Designing a nanobody against an archaeal HEPN domain protein

The surface this nanobody covers is a helical face of a HEPN domain-containing protein from Archaeoglobaceae, where many glutamates lie alongside a few nonpolar side chains.

Target sequence: MEKAKIWLERAKADLKSAEVLIEVVPADSVYHSQQAVEKAIKAALSVKGIEVKEHRVSGLFYDEFVVLFPELEEIYGIAVELEKHWLKSRYPIDYSRGVWDPLRAYSPKDAESFFEMAKTFVLTLEEFLVREFGLKVNMKGEF

Starting nanobody: DVQLQASGGGSVQAGGSLRLSCVASQNLDTIRAIGWYRQVPGSQRERVALIVKDYGIYAGSVEGRFTISRDNAKNSIYLQMNNLKPEDSAVYYCRALLSLVYWGQGTQVTVSS

Every structure and binding outcome here is a computed prediction, with no measurement behind it. Residues are numbered sequentially along each chain, not by an antibody scheme. Each variant is built on and compared with the incumbent, the best design so far.

Before leucine 97 to asparagine and leucine 98 to arginine go on the order sheet, do they hurt binding? No, they are predicted to help, and the variant becomes the incumbent. In the binder's CDR3 loop, Leu97 lies against target Thr124, whereas Asn97 meets target Glu74. Neither residue at 98 makes a lasting contact, though a positive charge may suit this acidic face. Binder Arg32 gains packing against target Thr120 and Leu123, while binder Arg95 and Val101 lose theirs against target Glu74 and Glu71. Neither mutation can be credited alone.

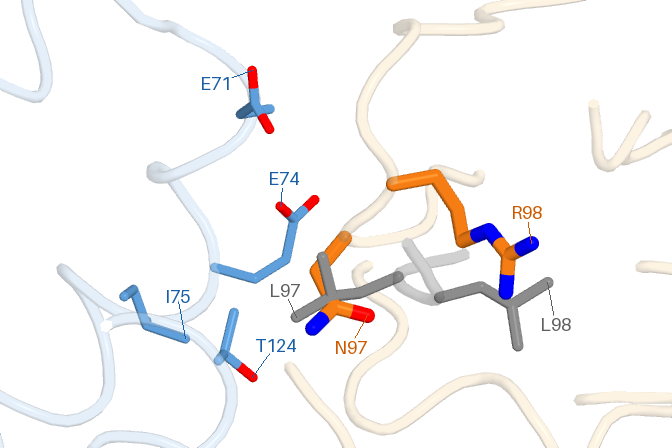
Leucine 97 to asparagine and leucine 98 to arginine, with old side chains gray, new ones orange, and target Glu71, Glu74, Ile75 and Thr124 blue. Throughout, dashed lines are the polar contacts of just the one model drawn; some don't hold up in repeat predictions, and the text doesn't count them.

Is the effect of leucine 50 to isoleucine on affinity positive, negative or null? Negative in the prediction, so the incumbent stays. Both side chains at this CDR2 position rest on target Glu74. Binder Arg95 regains its packing on that glutamate, but binder Asn97 loses its own, and binder Arg32 no longer lies against target Thr120. Branching closer to the backbone may subtly disturb the fit.

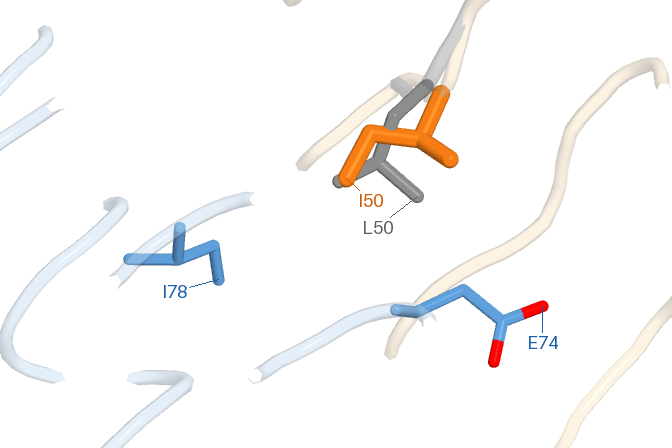
Leucine 50 to isoleucine, beside target Glu74 and Ile78.

If the arginine 98 to methionine variant were made, would it lose grip on the target? Yes, its grip is expected to loosen, so Arg98 is kept. Neither side chain touches the target consistently. Binder Asn97 trades packing for hydrogen bonds to target Glu74 and the Glu71 backbone, while the binder's framework Tyr37 loses its hydrogen bond to Glu74. That rearrangement may matter, as may the loss of long-range attraction to the glutamates.

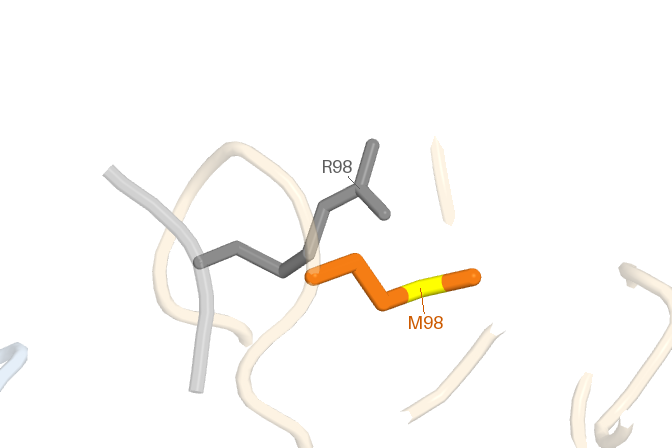
Arginine 98 to methionine, with no target residue near enough to draw.

Do glycine 56 to proline and isoleucine 57 to serine make the nanobody bind better? Yes, predicted binding goes up, and both CDR2 mutations are carried forward. Pro56 loses glycine's faint contact with target Met117, and where Ile57 presses on target Ile78, Glu81 and Met117, Ser57 only grazes Glu81 and Met117. These losses do not explain the gain, but proline may stiffen the loop, and the interface shifts elsewhere. Binder Arg32 leaves target Leu123 and Glu127 for a salt bridge with Glu116 and a hydrogen bond to Thr120, and binder Arg47 settles against target Gly77.

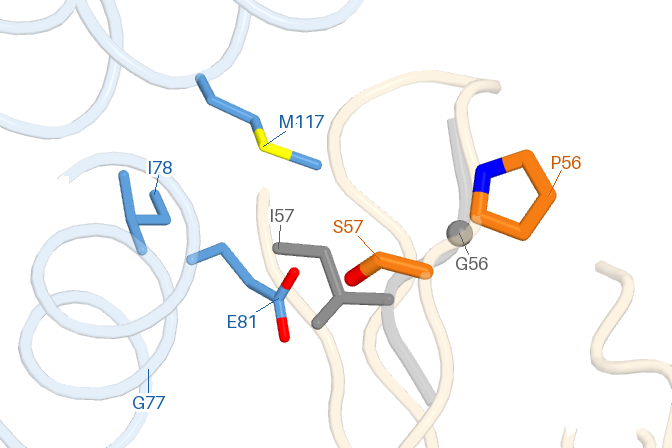
Glycine 56 to proline and isoleucine 57 to serine, with target Gly77, Ile78, Glu81 and Met117.

What do lysine 53 to glutamate and leucine 100 to threonine do to binding? They greatly weaken it in the model, leaving no reliable placement on the target, and are dropped. In the incumbent, CDR2 Lys53 forms a salt bridge with target Glu116, and CDR3 Leu100 leans on target Glu71. Reversing the charge probably turns attraction into repulsion, though the smaller threonine may also cost packing.

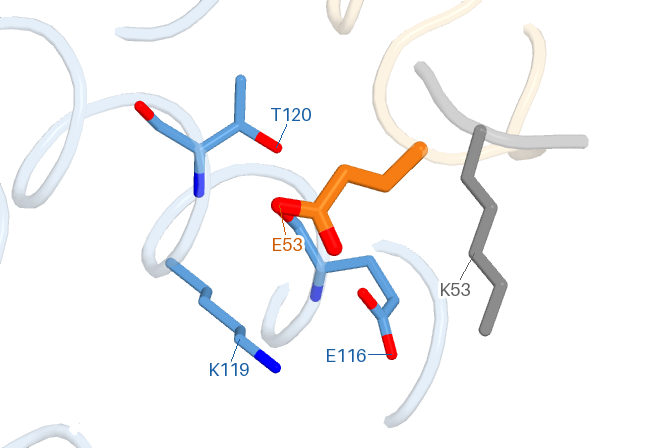
Lysine 53 to glutamate, overlaid on the incumbent's pose near target Glu116, Lys119 and Thr120.

Before ordering arginine 95 to leucine with asparagine 97 to glutamine, should we expect harm to binding? Yes, computed binding suffers, and the incumbent stands. Arg95 in CDR3 makes a salt bridge with target Glu74 and a hydrogen bond to the backbone of target Pro70, which a leucine side chain cannot do. The variant docks differently, with Leu95 against target Leu68 and Gln97 hydrogen bonded to target Lys48 and the Asp63 backbone. This suggests that the original pair helps fix the binder's position.

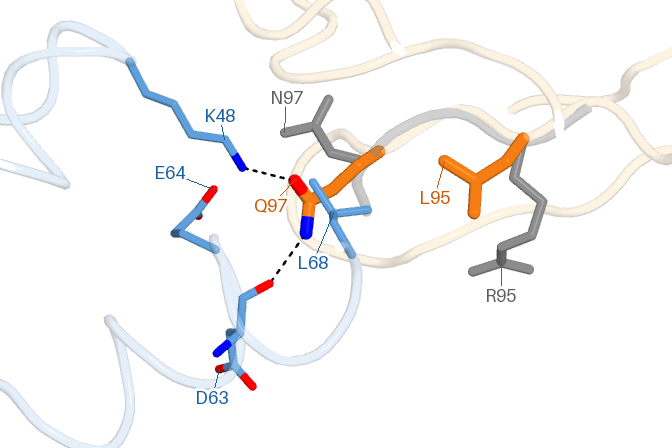
Arginine 95 to leucine and asparagine 97 to glutamine, with the old binder overlaid on the new pose near target Lys48, Asp63, Glu64 and Leu68.

Is the effect of valine 52 to serine plus arginine 98 to serine positive, negative or null? Strongly negative for predicted affinity, with no trustworthy complex, so neither is kept. Val52 in CDR2 nestles against target Ile78, Met117 and Thr120. In the current incumbent, Arg98 also engages the target, lying on Thr124, pairing with Glu127 and bonding backbone to backbone with Glu71. The serines presumably sacrifice both nonpolar packing and a salt bridge, in unknown shares.

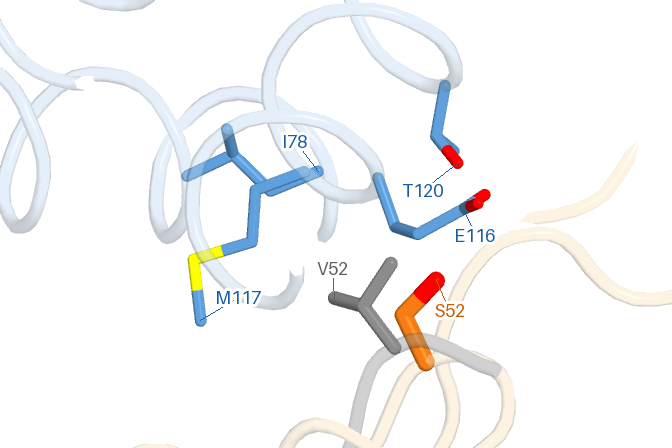
Valine 52 to serine, overlaid on the incumbent's pose beside target Ile78, Glu116, Met117 and Thr120.

Would a variant with arginine 98 to aspartate and leucine 100 to histidine lose its grip? Yes, its modelled grip loosens drastically, no convincing pose emerges, and it is set aside. Aspartate would bring a negative charge to where arginine pairs with target Glu127, and histidine would put a polar ring where leucine covers target Glu71. Repulsion is a plausible cause, but it is not isolated here.

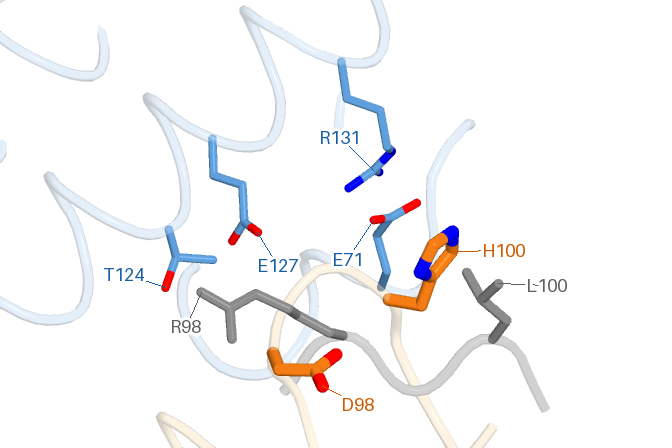
Arginine 98 to aspartate and leucine 100 to histidine, overlaid on the incumbent's pose near target Glu71, Thr124, Glu127 and Arg131.

Do tyrosine 55 to arginine and asparagine 97 to glycine improve binding? No, the variant is predicted to bind far worse and cannot be placed with confidence, so the incumbent remains. Tyr55 in CDR2 spreads over target Glu112, Ser113 and Glu116 and hydrogen bonds to Glu112, while binder Asn97 now only brushes target Glu71, Glu74 and Thr124. A complementary charge may be a poor substitute for the ring, or glycine may leave CDR3 too flexible.

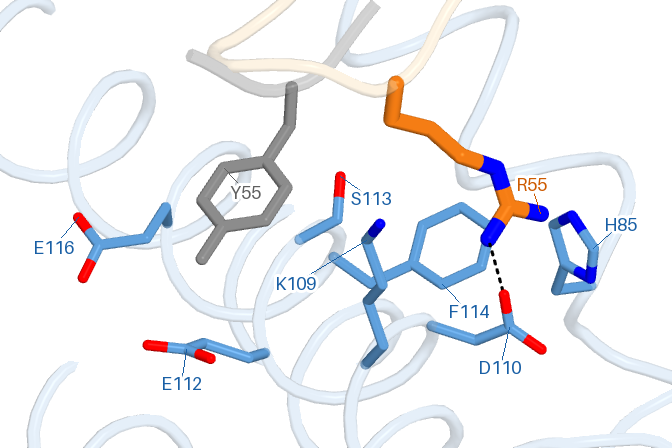
Tyrosine 55 to arginine, among target residues including Lys109, Glu112, Ser113 and Glu116.

What happens to binding with valine 52 to lysine and lysine 53 to asparagine? It weakens sharply in the prediction, with no dependable docking, and both are discarded. Lys52 would push a long, charged side chain toward target Ile78 and Met117, where valine fits, and Asn53 cannot keep the salt bridge to target Glu116. Net charge is unchanged, which suggests that the location of a charge matters.

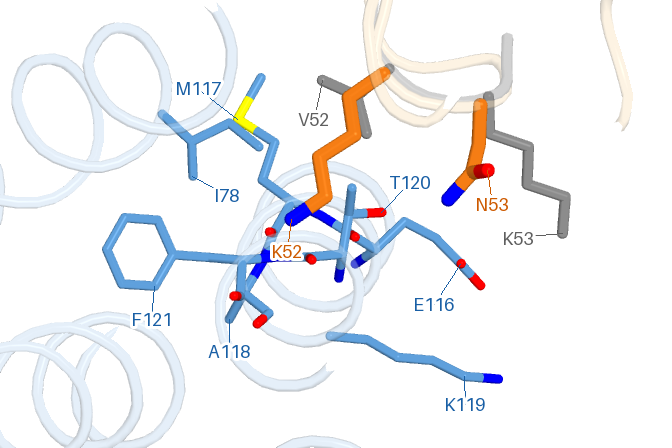
Valine 52 to lysine and lysine 53 to asparagine, overlaid on the incumbent's pose by target Ile78, Glu116, Met117 and Thr120.

Before tyrosine 102 to lysine is ordered, does it hurt binding? No, it is predicted to help, and it joins the incumbent. Tyr102 in CDR3 has no persistent target contact, whereas Lys102 rests against target Pro70. The added packing may explain the gain, perhaps aided by general attraction to the acidic surface, although the lysine forms no salt bridge.

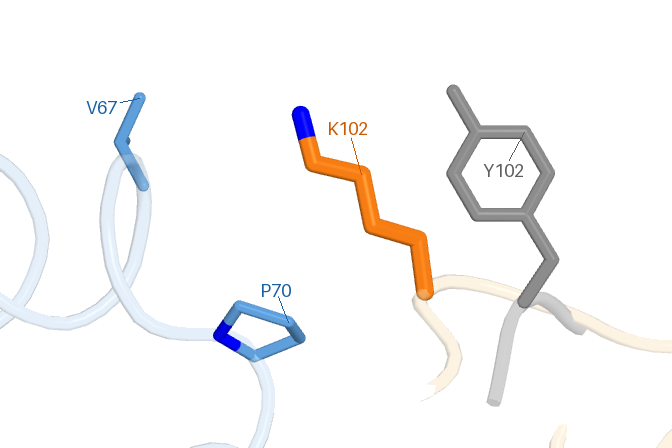
Tyrosine 102 to lysine, beside target Val67 and Pro70.

Is the effect of isoleucine 34 to phenylalanine with arginine 98 to lysine positive, negative or null? Positive for computed affinity, and both are retained. Phe34 in CDR1 just reaches target Glu74, where Ile34 has no steady contact. Lys98 preserves arginine's backbone bond to target Glu71, packing on Thr124 and salt bridge with Glu127. It gives up packing on Glu127 but avoids arginine's close approach to the positive target Arg131. Less repulsion may contribute, as may the larger ring at 34.

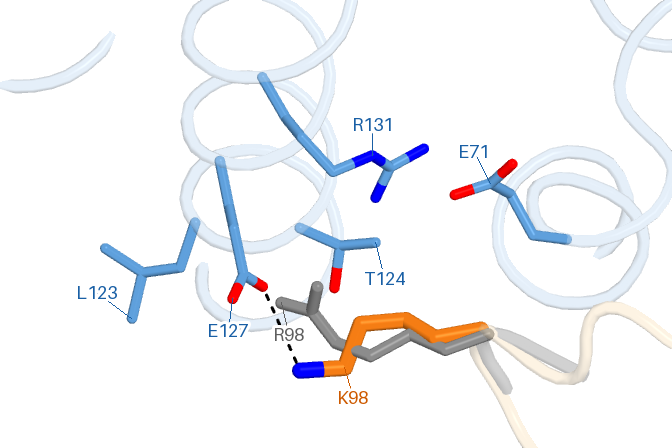
Arginine 98 to lysine, with target Glu71, Leu123, Thr124, Glu127 and Arg131.

If asparagine 97 to phenylalanine were introduced, would the binder lose grip? Yes, its predicted grip loosens severely, with no credible bound arrangement, so Asn97 stays. In this incumbent the asparagine hydrogen bonds to target Thr124. Phenylalanine's side chain cannot make that bond, and its bulk probably crowds the space between CDR3 and the target.

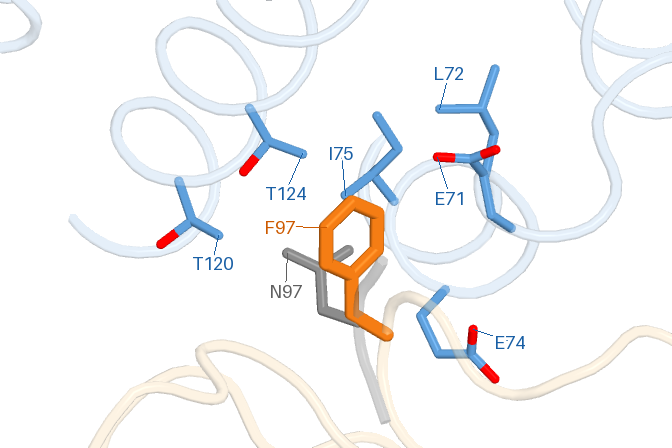
Asparagine 97 to phenylalanine, near target Glu71, Glu74, Ile75, Thr120 and Thr124.

Do phenylalanine 34 to tyrosine and valine 52 to glutamine make a better binder? No, modelled binding is much worse and the pose is uncertain, so neither is adopted. Tyrosine adds a hydroxyl to a ring that skims target Glu74, and glutamine brings a longer, polar side chain to valine's seat on target Ile78, Met117 and Thr120. Every replacement of Val52 so far fares badly, suggesting a need for compact nonpolar chemistry, though each comes with a second mutation.

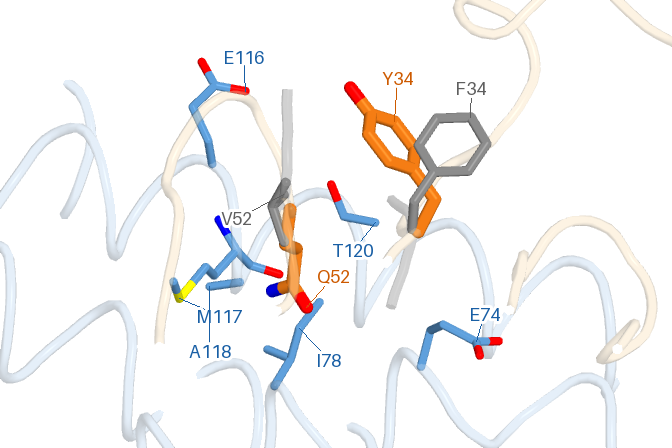
Phenylalanine 34 to tyrosine and valine 52 to glutamine, overlaid on the incumbent's pose near target Glu74, Ile78, Met117 and Thr120.

What do tyrosine 55 to tryptophan and serine 57 to glycine do to binding? They weaken predicted binding, and the incumbent holds. Trp55 still covers target Glu112, Ser113 and Glu116 and extends to Lys109, but lacks tyrosine's hydrogen bond to Glu112. Gly57 loses the packing that serine now makes on target Glu81. The broader ring apparently does not repay these losses.

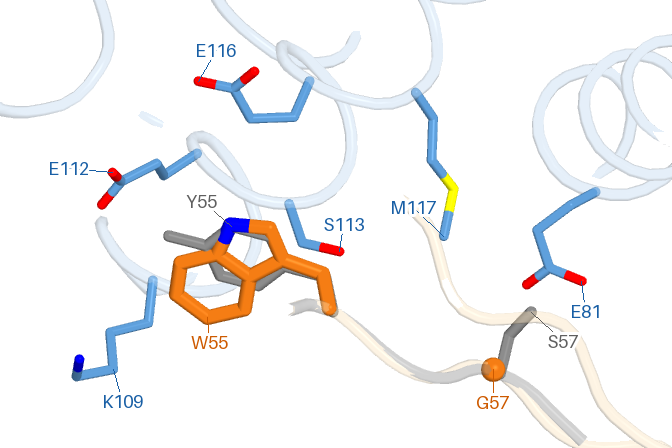
Tyrosine 55 to tryptophan and serine 57 to glycine, with target Glu81, Lys109, Glu112, Ser113 and Glu116.

The best design overall differs from the start by Phe34, Pro56, Ser57, Asn97, Lys98 and Lys102. It is predicted to bind far better than the starting nanobody, through a confidently modelled interface.

Final sequence: DVQLQASGGGSVQAGGSLRLSCVASQNLDTIRAFGWYRQVPGSQRERVALIVKDYPSYAGSVEGRFTISRDNAKNSIYLQMNNLKPEDSAVYYCRANKSLVKWGQGTQVTVSS

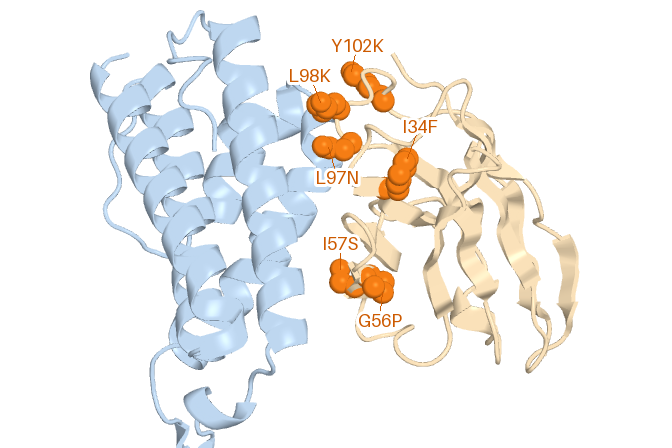
The whole final complex, with the target pale blue, the binder pale orange and side chains that differ from the start as orange spheres.

The predictions favor a binder that meets this target's glutamates with well-placed positive charges: Arg32 and Lys53 at target Glu116, Arg95 at target Glu74, and Lys98 at target Glu127. Between these, they favor nonpolar Leu50 and Val52 over target Ile78, with the valine also on Met117. Binder Tyr37 and Tyr55 combine ring packing with hydrogen bonds to target Glu74 and Glu112, and a small polar Asn97 suits target Thr124. Binder Leu100 and Lys102 cover target Glu71 and Pro70, while Pro56 and Ser57 are favored as a pair.

The same predictions argue against acidic residues at binder positions 53 and 98, removing the positive charge at 53, 95 or 98, polar side chains at 52, and replacing Tyr55, though much of that evidence comes from paired mutations. Single mutations speak directly against isoleucine at 50, methionine at 98 and, most strongly, phenylalanine at 97.